User: What chemical problem does a binder face on this helix-turn-helix DNA binding domain protein from Caudoviricetes?

Target: MTKKAKSIQAERDTSTSKLQQKTLRNAYRHGMTWDDDEVSLLVNGIQKDQTTFEMAMALGRSYYSVQGARAHVRFAMDHINVIRKAAK

Starting nanobody: QVQLVETGGGLVQAGGSLRLSCAASGRTFSLYRIAWFRQAPGTEREFVALIDREGDTDYADSVKGRFVISRDNDKNMAYLQMNSLKSEDTAIYYCGAGYGRGKEYGDNEGVYPYWGQGTQVTVSS

Predicted complex (target, then binder):
Amino acid sequence: MTKKAKSIQAERDTSTSKLQQKTLRNAYRHGMTWDDDEVSLLVNGIQKDQTTFEMAMALGRSYYSVQGARAHVRFAMDHINVIRKAAK
Amino acid sequence: QVQLVETGGGLVQAGGSLRLSCAASGRTFSLYRIAWFRQAPGTEREFVALIDREGDTDYADSVKGRFVISRDNDKNMAYLQMNSLKSEDTAIYYCGAGYGRGKEYGDNEGVYPYWGQGTQVTVSS
């Protein structure tokens, strides 16, 4: 009997520590440098309201790694004008 | 990163067969779970089948027994053999690649960051 794939929506009430454990089993990219392609996928996921868990599974990274990356992107976007001026 | 290209779509009479191919570029193809999804006009993209890194498969109930997914890691190819086609199988078929393990969350399009452009399958009566 083939088991049905579990819905990702069922995980919205799961604790973050458990989500971290689940995503670590899948984190083939763990410890690897984020390339531009991955950053683009991260930004697109934020814009499409994908959850941190969904993005972690999609990117092959841990829940905490994606959570941190999302926070960094939001910080940069909130301060983009200041950052752009300082970088010039 | 991986690029995916679907081929093999076309017109077929109900009861007929088609074989779709998903060609992947990149030496990491063997690390990806591959899935087929389909989308008919006016509907959401629908899970069809997946095959994981180890060759284990899962299917939507609507295609079980009629469709067979397979992969050839040496050729960087995945395939969807579609038999006993019905008019309700008419759709654009997309292959996706992601890092998921086994069948977990494999029916969720959001866990596949890489997609092909799609190939049209039309089943006529």

Advisor: The site combines helices bearing hydrophobic and acidic side chains with loops rich in basic and polar ones. A binder has to cover the greasy patches while satisfying the polar groups between them. All structures and binding effects here are computed predictions, not measurements. Numbering runs sequentially along each chain, without an antibody scheme.

User: Starting from this nanobody as the baseline, summarise the binding consequence of Arg53Met.

Advisor: Essentially unaltered binding is predicted. In CDR2, Arg53 lies against the target's Tyr28 and hydrogen-bonds to it. Methionine only grazes that ring, and the binder's Tyr99 and Arg101 lose hydrogen bonds to the target's Asn26 and Arg25. These bonds appear dispensable, but the baseline stays.

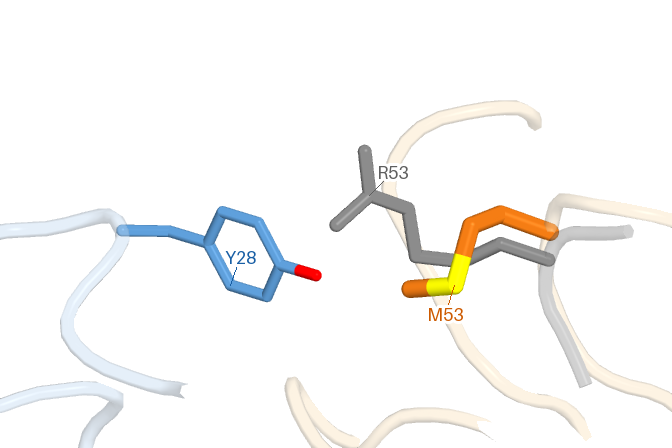
Arg53Met beside target Tyr28, with the old side chain gray, the new one orange and target residues blue. The close-ups each come from a single predicted structure, whose polar contacts are dashed; the text counts only contacts that most of the models share.

User: Does Tyr99Glu raise, lower or preserve binding?

Advisor: It lowers predicted binding sharply. Tyr99, in CDR3, rests against the target's Tyr28, Arg29, Leu59 and Gly60, while its backbone bonds to Asn26. The glutamate variant has no reliable placement. Partly burying a carboxylate probably costs more than the nearby arginine can repay.

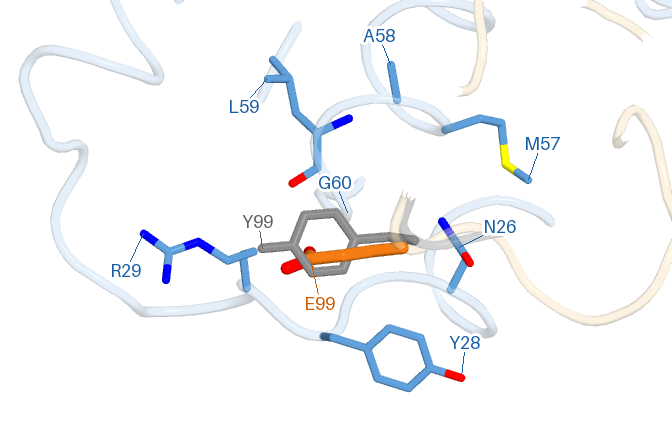
Tyr99Glu laid onto the earlier pose, with target Asn26, Tyr28, Arg29, Leu59 and Gly60.

User: What's the effect of Tyr114Trp?

Advisor: Neutral, as modelled. This CDR3 tyrosine touches the target's Leu41 and hydrogen-bonds to Asp37. Tryptophan keeps only the leucine contact. Elsewhere, the binder's Gln1 backbone bonds to Asp37, and Arg101 loses its bond to the target's Arg25. Either aromatic ring seems adequate, and tyrosine stays.

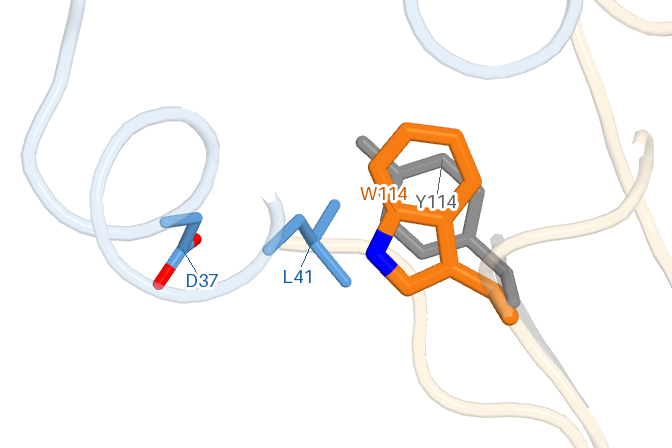
Tyr114Trp with target Asp37 and Leu41.

User: What is the consequence of Tyr99Gln?

Advisor: Binding is expected to be about the same. Glutamine gives up tyrosine's contacts with the target's Asn26, Tyr28 and Arg29, but still meets Leu59 and Gly60 and forms a main-chain hydrogen bond with Ala58. Since glutamine resembles glutamate in shape, the earlier loss probably reflects charge more than the missing ring. The baseline keeps tyrosine.

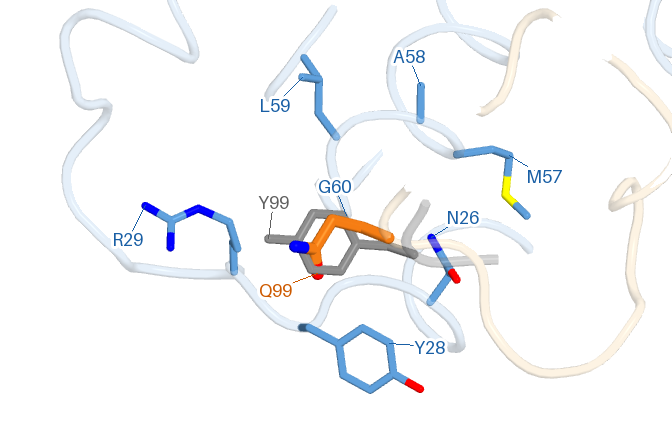
Tyr99Gln with target Asn26, Tyr28, Arg29, Ala58, Leu59 and Gly60.

User: Indicate whether Asn108Leu raises, lowers or preserves binding.

Advisor: It lowers it, by prediction. Asn108 in CDR3 sits against the target's Ile8, which might seem to invite leucine, yet the variant's position on the target becomes uncertain. The polar amide may suit the nearby target Glu54 or help shape the loop; the isoleucine contact alone does not explain the loss.

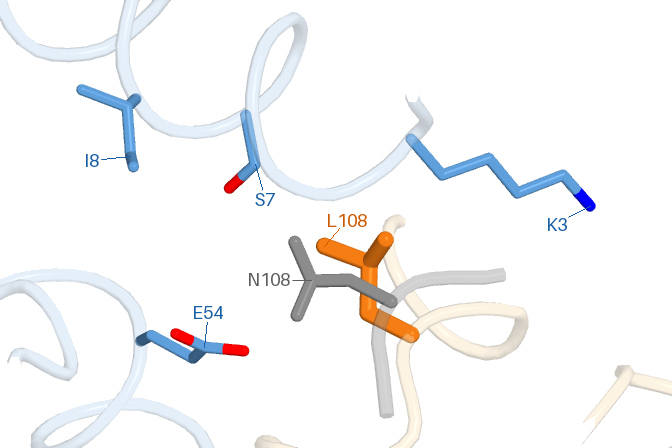
Asn108Leu with target Lys3, Ser7, Ile8 and Glu54.

User: And Gly110Ser?

Advisor: Neutral, computationally. The backbone of this CDR3 glycine hydrogen-bonds to the target's Gln50. Serine instead touches and bonds to Glu54, while the binder's Gln1 leaves the target's Asp37. It looks like an even exchange of polar partners, and the baseline is unchanged.

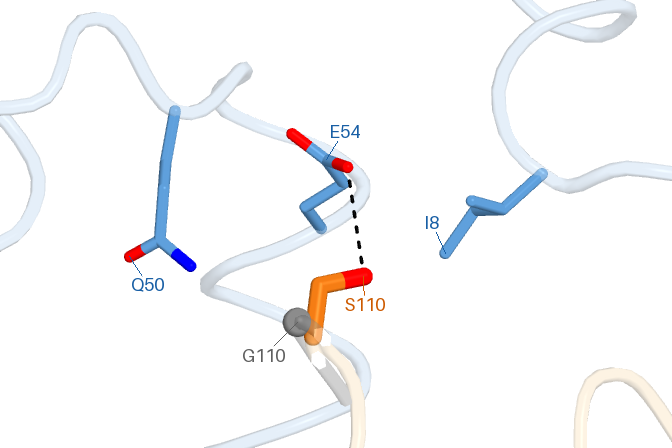
Gly110Ser with target Ile8, Gln50 and Glu54.

User: Summarise what Gly100His does to binding.

Advisor: Reduced binding is predicted. Gly100, in CDR3, just brushes the target's Asn26 and Met57, and with histidine no dependable complex emerges. Sparse contacts need not mean spare room: glycine may let the main chain approach closely, or bend in a way that histidine resists.

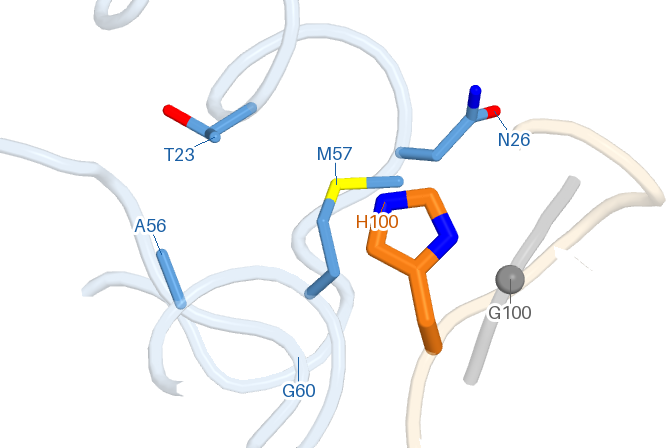
Gly100His with target Thr23, Asn26, Ala56, Met57 and Gly60.

User: Is binding raised, lowered or preserved by Val111Gly?

Advisor: Lowered, according to the prediction. This CDR3 valine makes only glancing contact with the target's Ile8, Met57 and Ala58, but the glycine variant cannot be placed with confidence. Valine may provide some hydrophobic cover while restraining the loop, and glycine would offer neither.

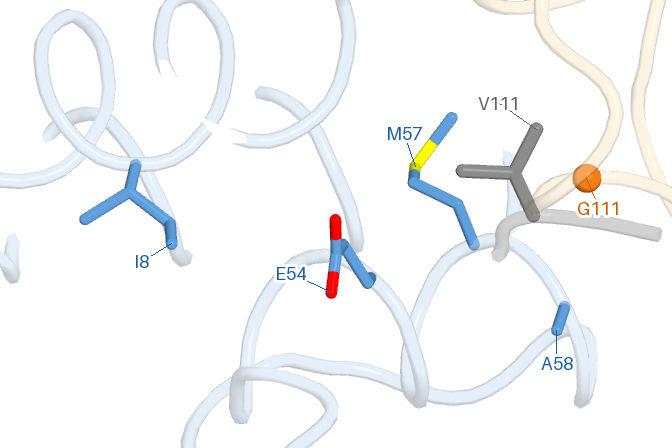
Val111Gly with target Ile8, Glu54, Met57 and Ala58.

User: What's the effect of Asp58Glu?

Advisor: Neutral, in the model. The binder's Asp58, in CDR2, has no lasting contact with the target. The longer glutamate reaches the target's Lys4 but forms no salt bridge. Such a peripheral touch probably adds little, and aspartate stays.

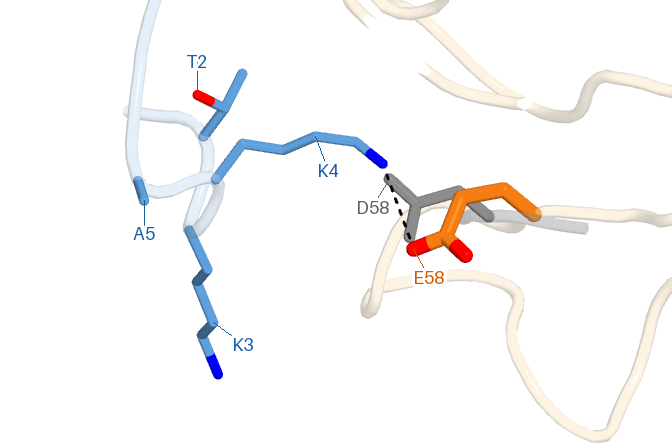
Asp58Glu near target Thr2, Lys3, Lys4 and Ala5.

User: What is the binding consequence of Lys103Asp?

Advisor: Predicted binding is largely unaltered, although the pose shifts. Lys103 in CDR3 skims the target's Ala5, whereas aspartate has no consistent partner. The binder's Arg27 gains a salt bridge to the target's Asp37, which Tyr114 also packs against, and Tyr105 trades contact with the target's Ser7 for a bond to Lys22. The rearrangement brings no clear benefit and is not kept.

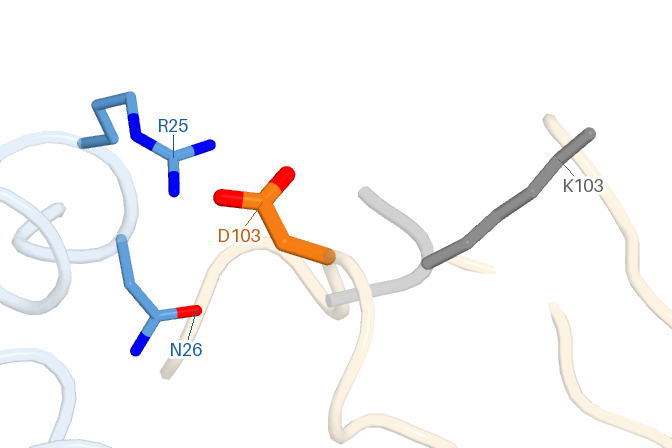
Lys103Asp with the old binder laid onto the new pose, showing target Arg25 and Asn26.

User: Does Asp58Ser raise binding, lower it or preserve it?

Advisor: It is expected to preserve it. Neither aspartate nor serine holds a contact with the target from this CDR2 position. Together with the glutamate result, that suggests length and charge matter little here. The baseline is still the starting nanobody.

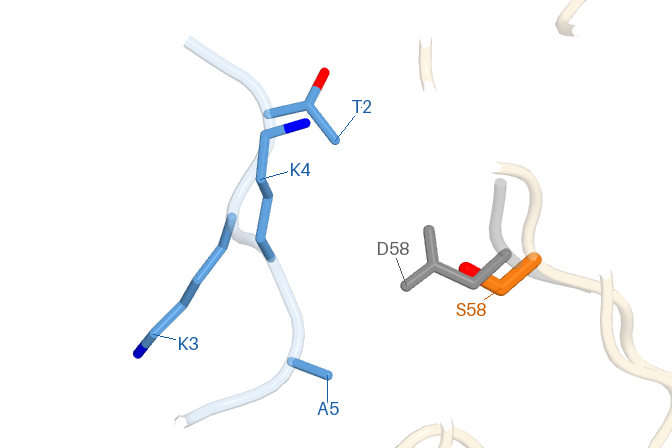
Asp58Ser near target Thr2, Lys3, Lys4 and Ala5.

User: What's the effect of Tyr105Arg, briefly?

Advisor: Strongly negative, as predicted. Tyr105 in CDR3 nestles among the target's Lys6, Ser7, Ile8, Glu11 and Phe53, hydrogen-bonding to Glu11. Arginine leaves no credible bound arrangement. It could in principle pair with the glutamate, but a flexible, charged chain is probably a poor substitute for a flat ring against isoleucine and phenylalanine.

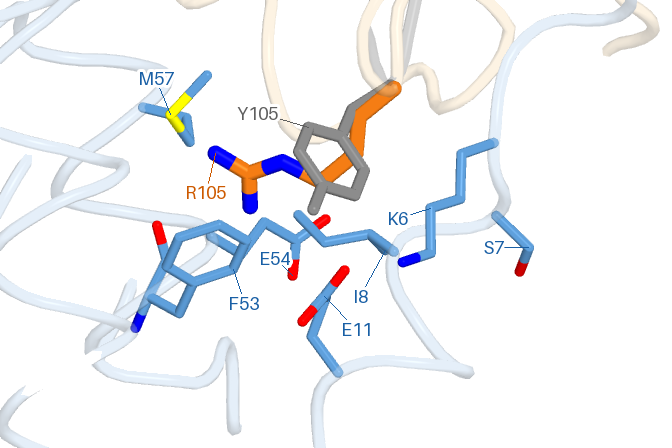
Tyr105Arg laid onto the earlier pose, with target Lys6, Ser7, Ile8, Glu11 and Phe53.

User: Summarise the consequence of Pro113Ala.

Advisor: Enhanced binding is predicted, and this becomes the baseline. Proline in CDR3 touches the target's Leu41 and Ala58; alanine keeps only Ala58. However, the binder's Arg27 gains a salt bridge to Asp37, Asn108 bonds to Glu54, and Tyr99 pairs main chains with Met57. Tyr99 and Arg101 give up their bonds to the target's Asn26 and Arg25. Removing the rigid ring may let the loop settle more closely against the helix.

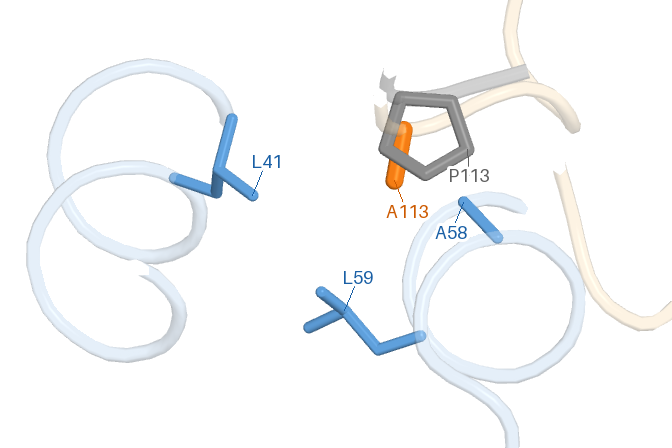
Pro113Ala with target Leu41, Ala58 and Leu59.

User: On that baseline, does Arg101Ser raise, lower or preserve binding?

Advisor: It raises predicted binding, so serine is carried forward. By this step, Arg101 in CDR3 merely leans on the target's Asn26, whereas serine hydrogen-bonds to it. The binder's Arg53 also switches its hydrogen bond from Tyr28 to Asn26. A short hydroxyl probably suits that amide better, and it removes positive charge near a basic target loop.

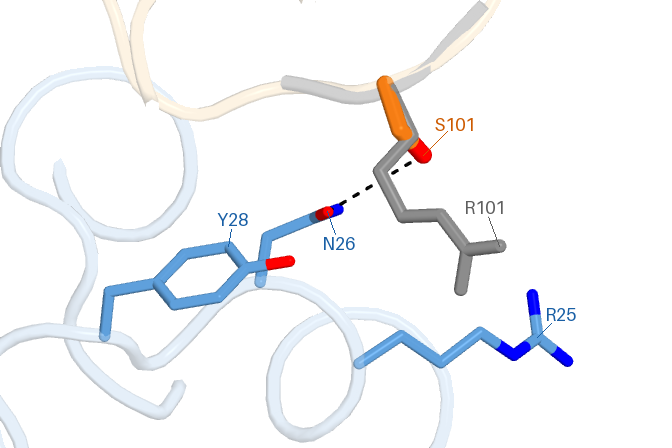
Arg101Ser with target Arg25, Asn26 and Tyr28.

User: Leu31Val?

Advisor: Negative, as computed. Leu31 in CDR1 lies against the target's Tyr28, and the shorter valine loses that contact. The binder's Ser101 gains a backbone bond to Asn26, but Arg53, Tyr99 and Asn108 lose their bonds to Asn26, Met57 and Glu54, respectively. Leucine's reach may steady the wider interface, and it stays.

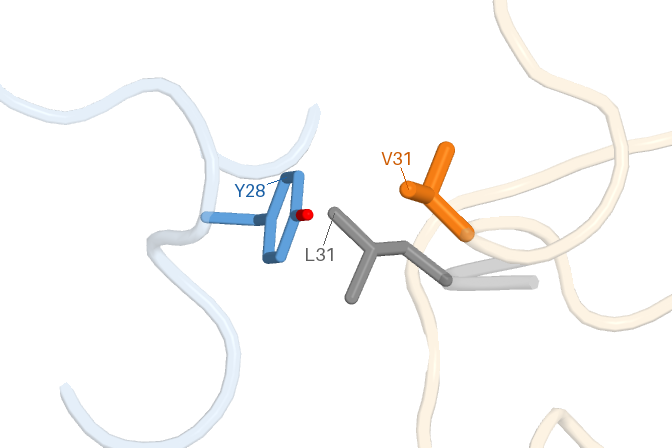
Leu31Val beside target Tyr28.

User: What is the consequence of Glu104Asp for binding?

Advisor: Binding is predicted to improve, and aspartate joins the baseline. This CDR3 glutamate forms a salt bridge with the target's Arg25 in the starting design, but now only grazes Lys22 and Met57. Aspartate packs against the target's Lys6 and hydrogen-bonds to its backbone, and the neighbouring Tyr105 adds a main-chain bond to the same lysine. With charge unchanged, the gain probably comes from a shorter reach that suits this loop.

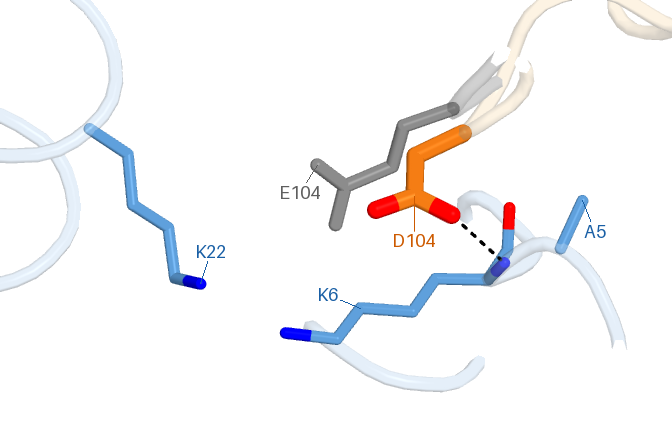
Glu104Asp with target Ala5, Lys6 and Lys22.

User: Indicate whether Ala113Phe raises, lowers or preserves binding.

Advisor: It greatly lowers predicted binding. The binder's alanine fits against the target's Ala58, while the phenylalanine variant has no trustworthy pose. With alanine ahead of proline and phenylalanine far behind, space here seems too tight for a large ring, however hydrophobic.

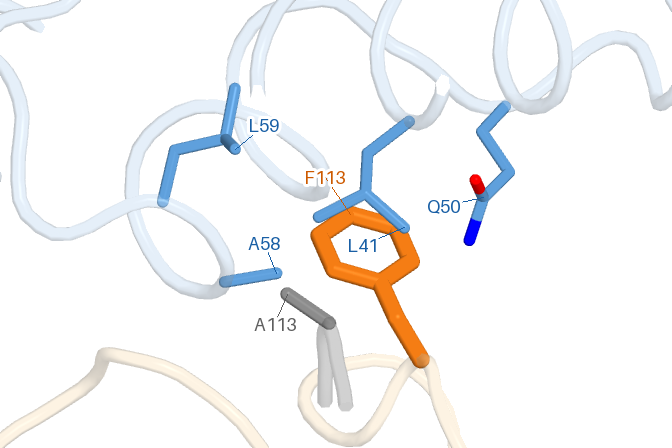
Ala113Phe with target Leu41, Gln50, Ala58 and Leu59.

User: Which design comes out best overall?

Advisor: The one carrying Pro113Ala/Arg101Ser/Glu104Asp. Its predicted binding is far better than the start's, though confidence in its interface is only moderate.

Final nanobody: QVQLVETGGGLVQAGGSLRLSCAASGRTFSLYRIAWFRQAPGTEREFVALIDREGDTDYADSVKGRFVISRDNDKNMAYLQMNSLKSEDTAIYYCGAGYGSGKDYGDNEGVYAYWGQGTQVTVSS

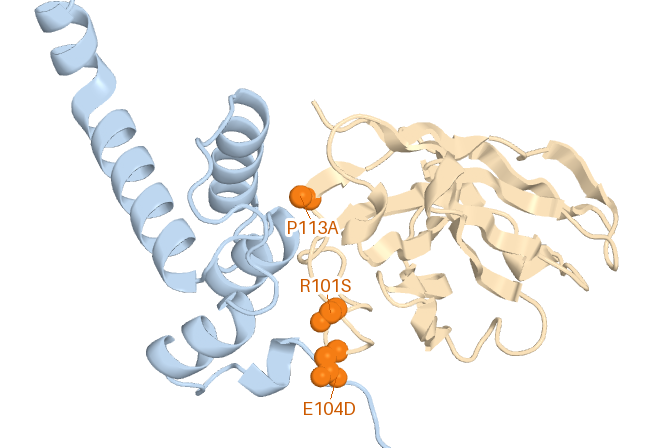
The whole final complex, with the target pale blue, the binder pale orange and side chains that differ from the start as orange spheres.

User: What does this target want from a binder?

Advisor: The predictions favor an interface carried mainly by CDR3. Tyr105 supplies a ring against the target's Ile8 and Phe53 and a hydroxyl for Glu11. Tyr99 covers the target's Tyr28, Arg29, Leu59 and Gly60, although neutral glutamine is tolerated. Gly100 and Ala113 suit close approaches to the target's Met57 and Ala58, with Val111 packing on the same helix. Short polar side chains do well: Ser101 for the target's Asn26, Asp104 for the Lys6 backbone and Asn108 for Glu54.

Beyond CDR3, Leu31 needs enough length to reach the target's Tyr28. Arg53 bonds to Asn26 and Tyr28, and Arg27 pairs with Asp35, Asp37 and Glu38 despite the nearby Arg29, though neither arginine is shown to be essential. Binder positions 58, 103, 110 and 114 accept the changes tried without clear gain.

The predictions argue against glutamate at binder position 99, arginine at 105, bulky rings at 100 or 113, leucine at 108, and trimming Leu31 or Val111.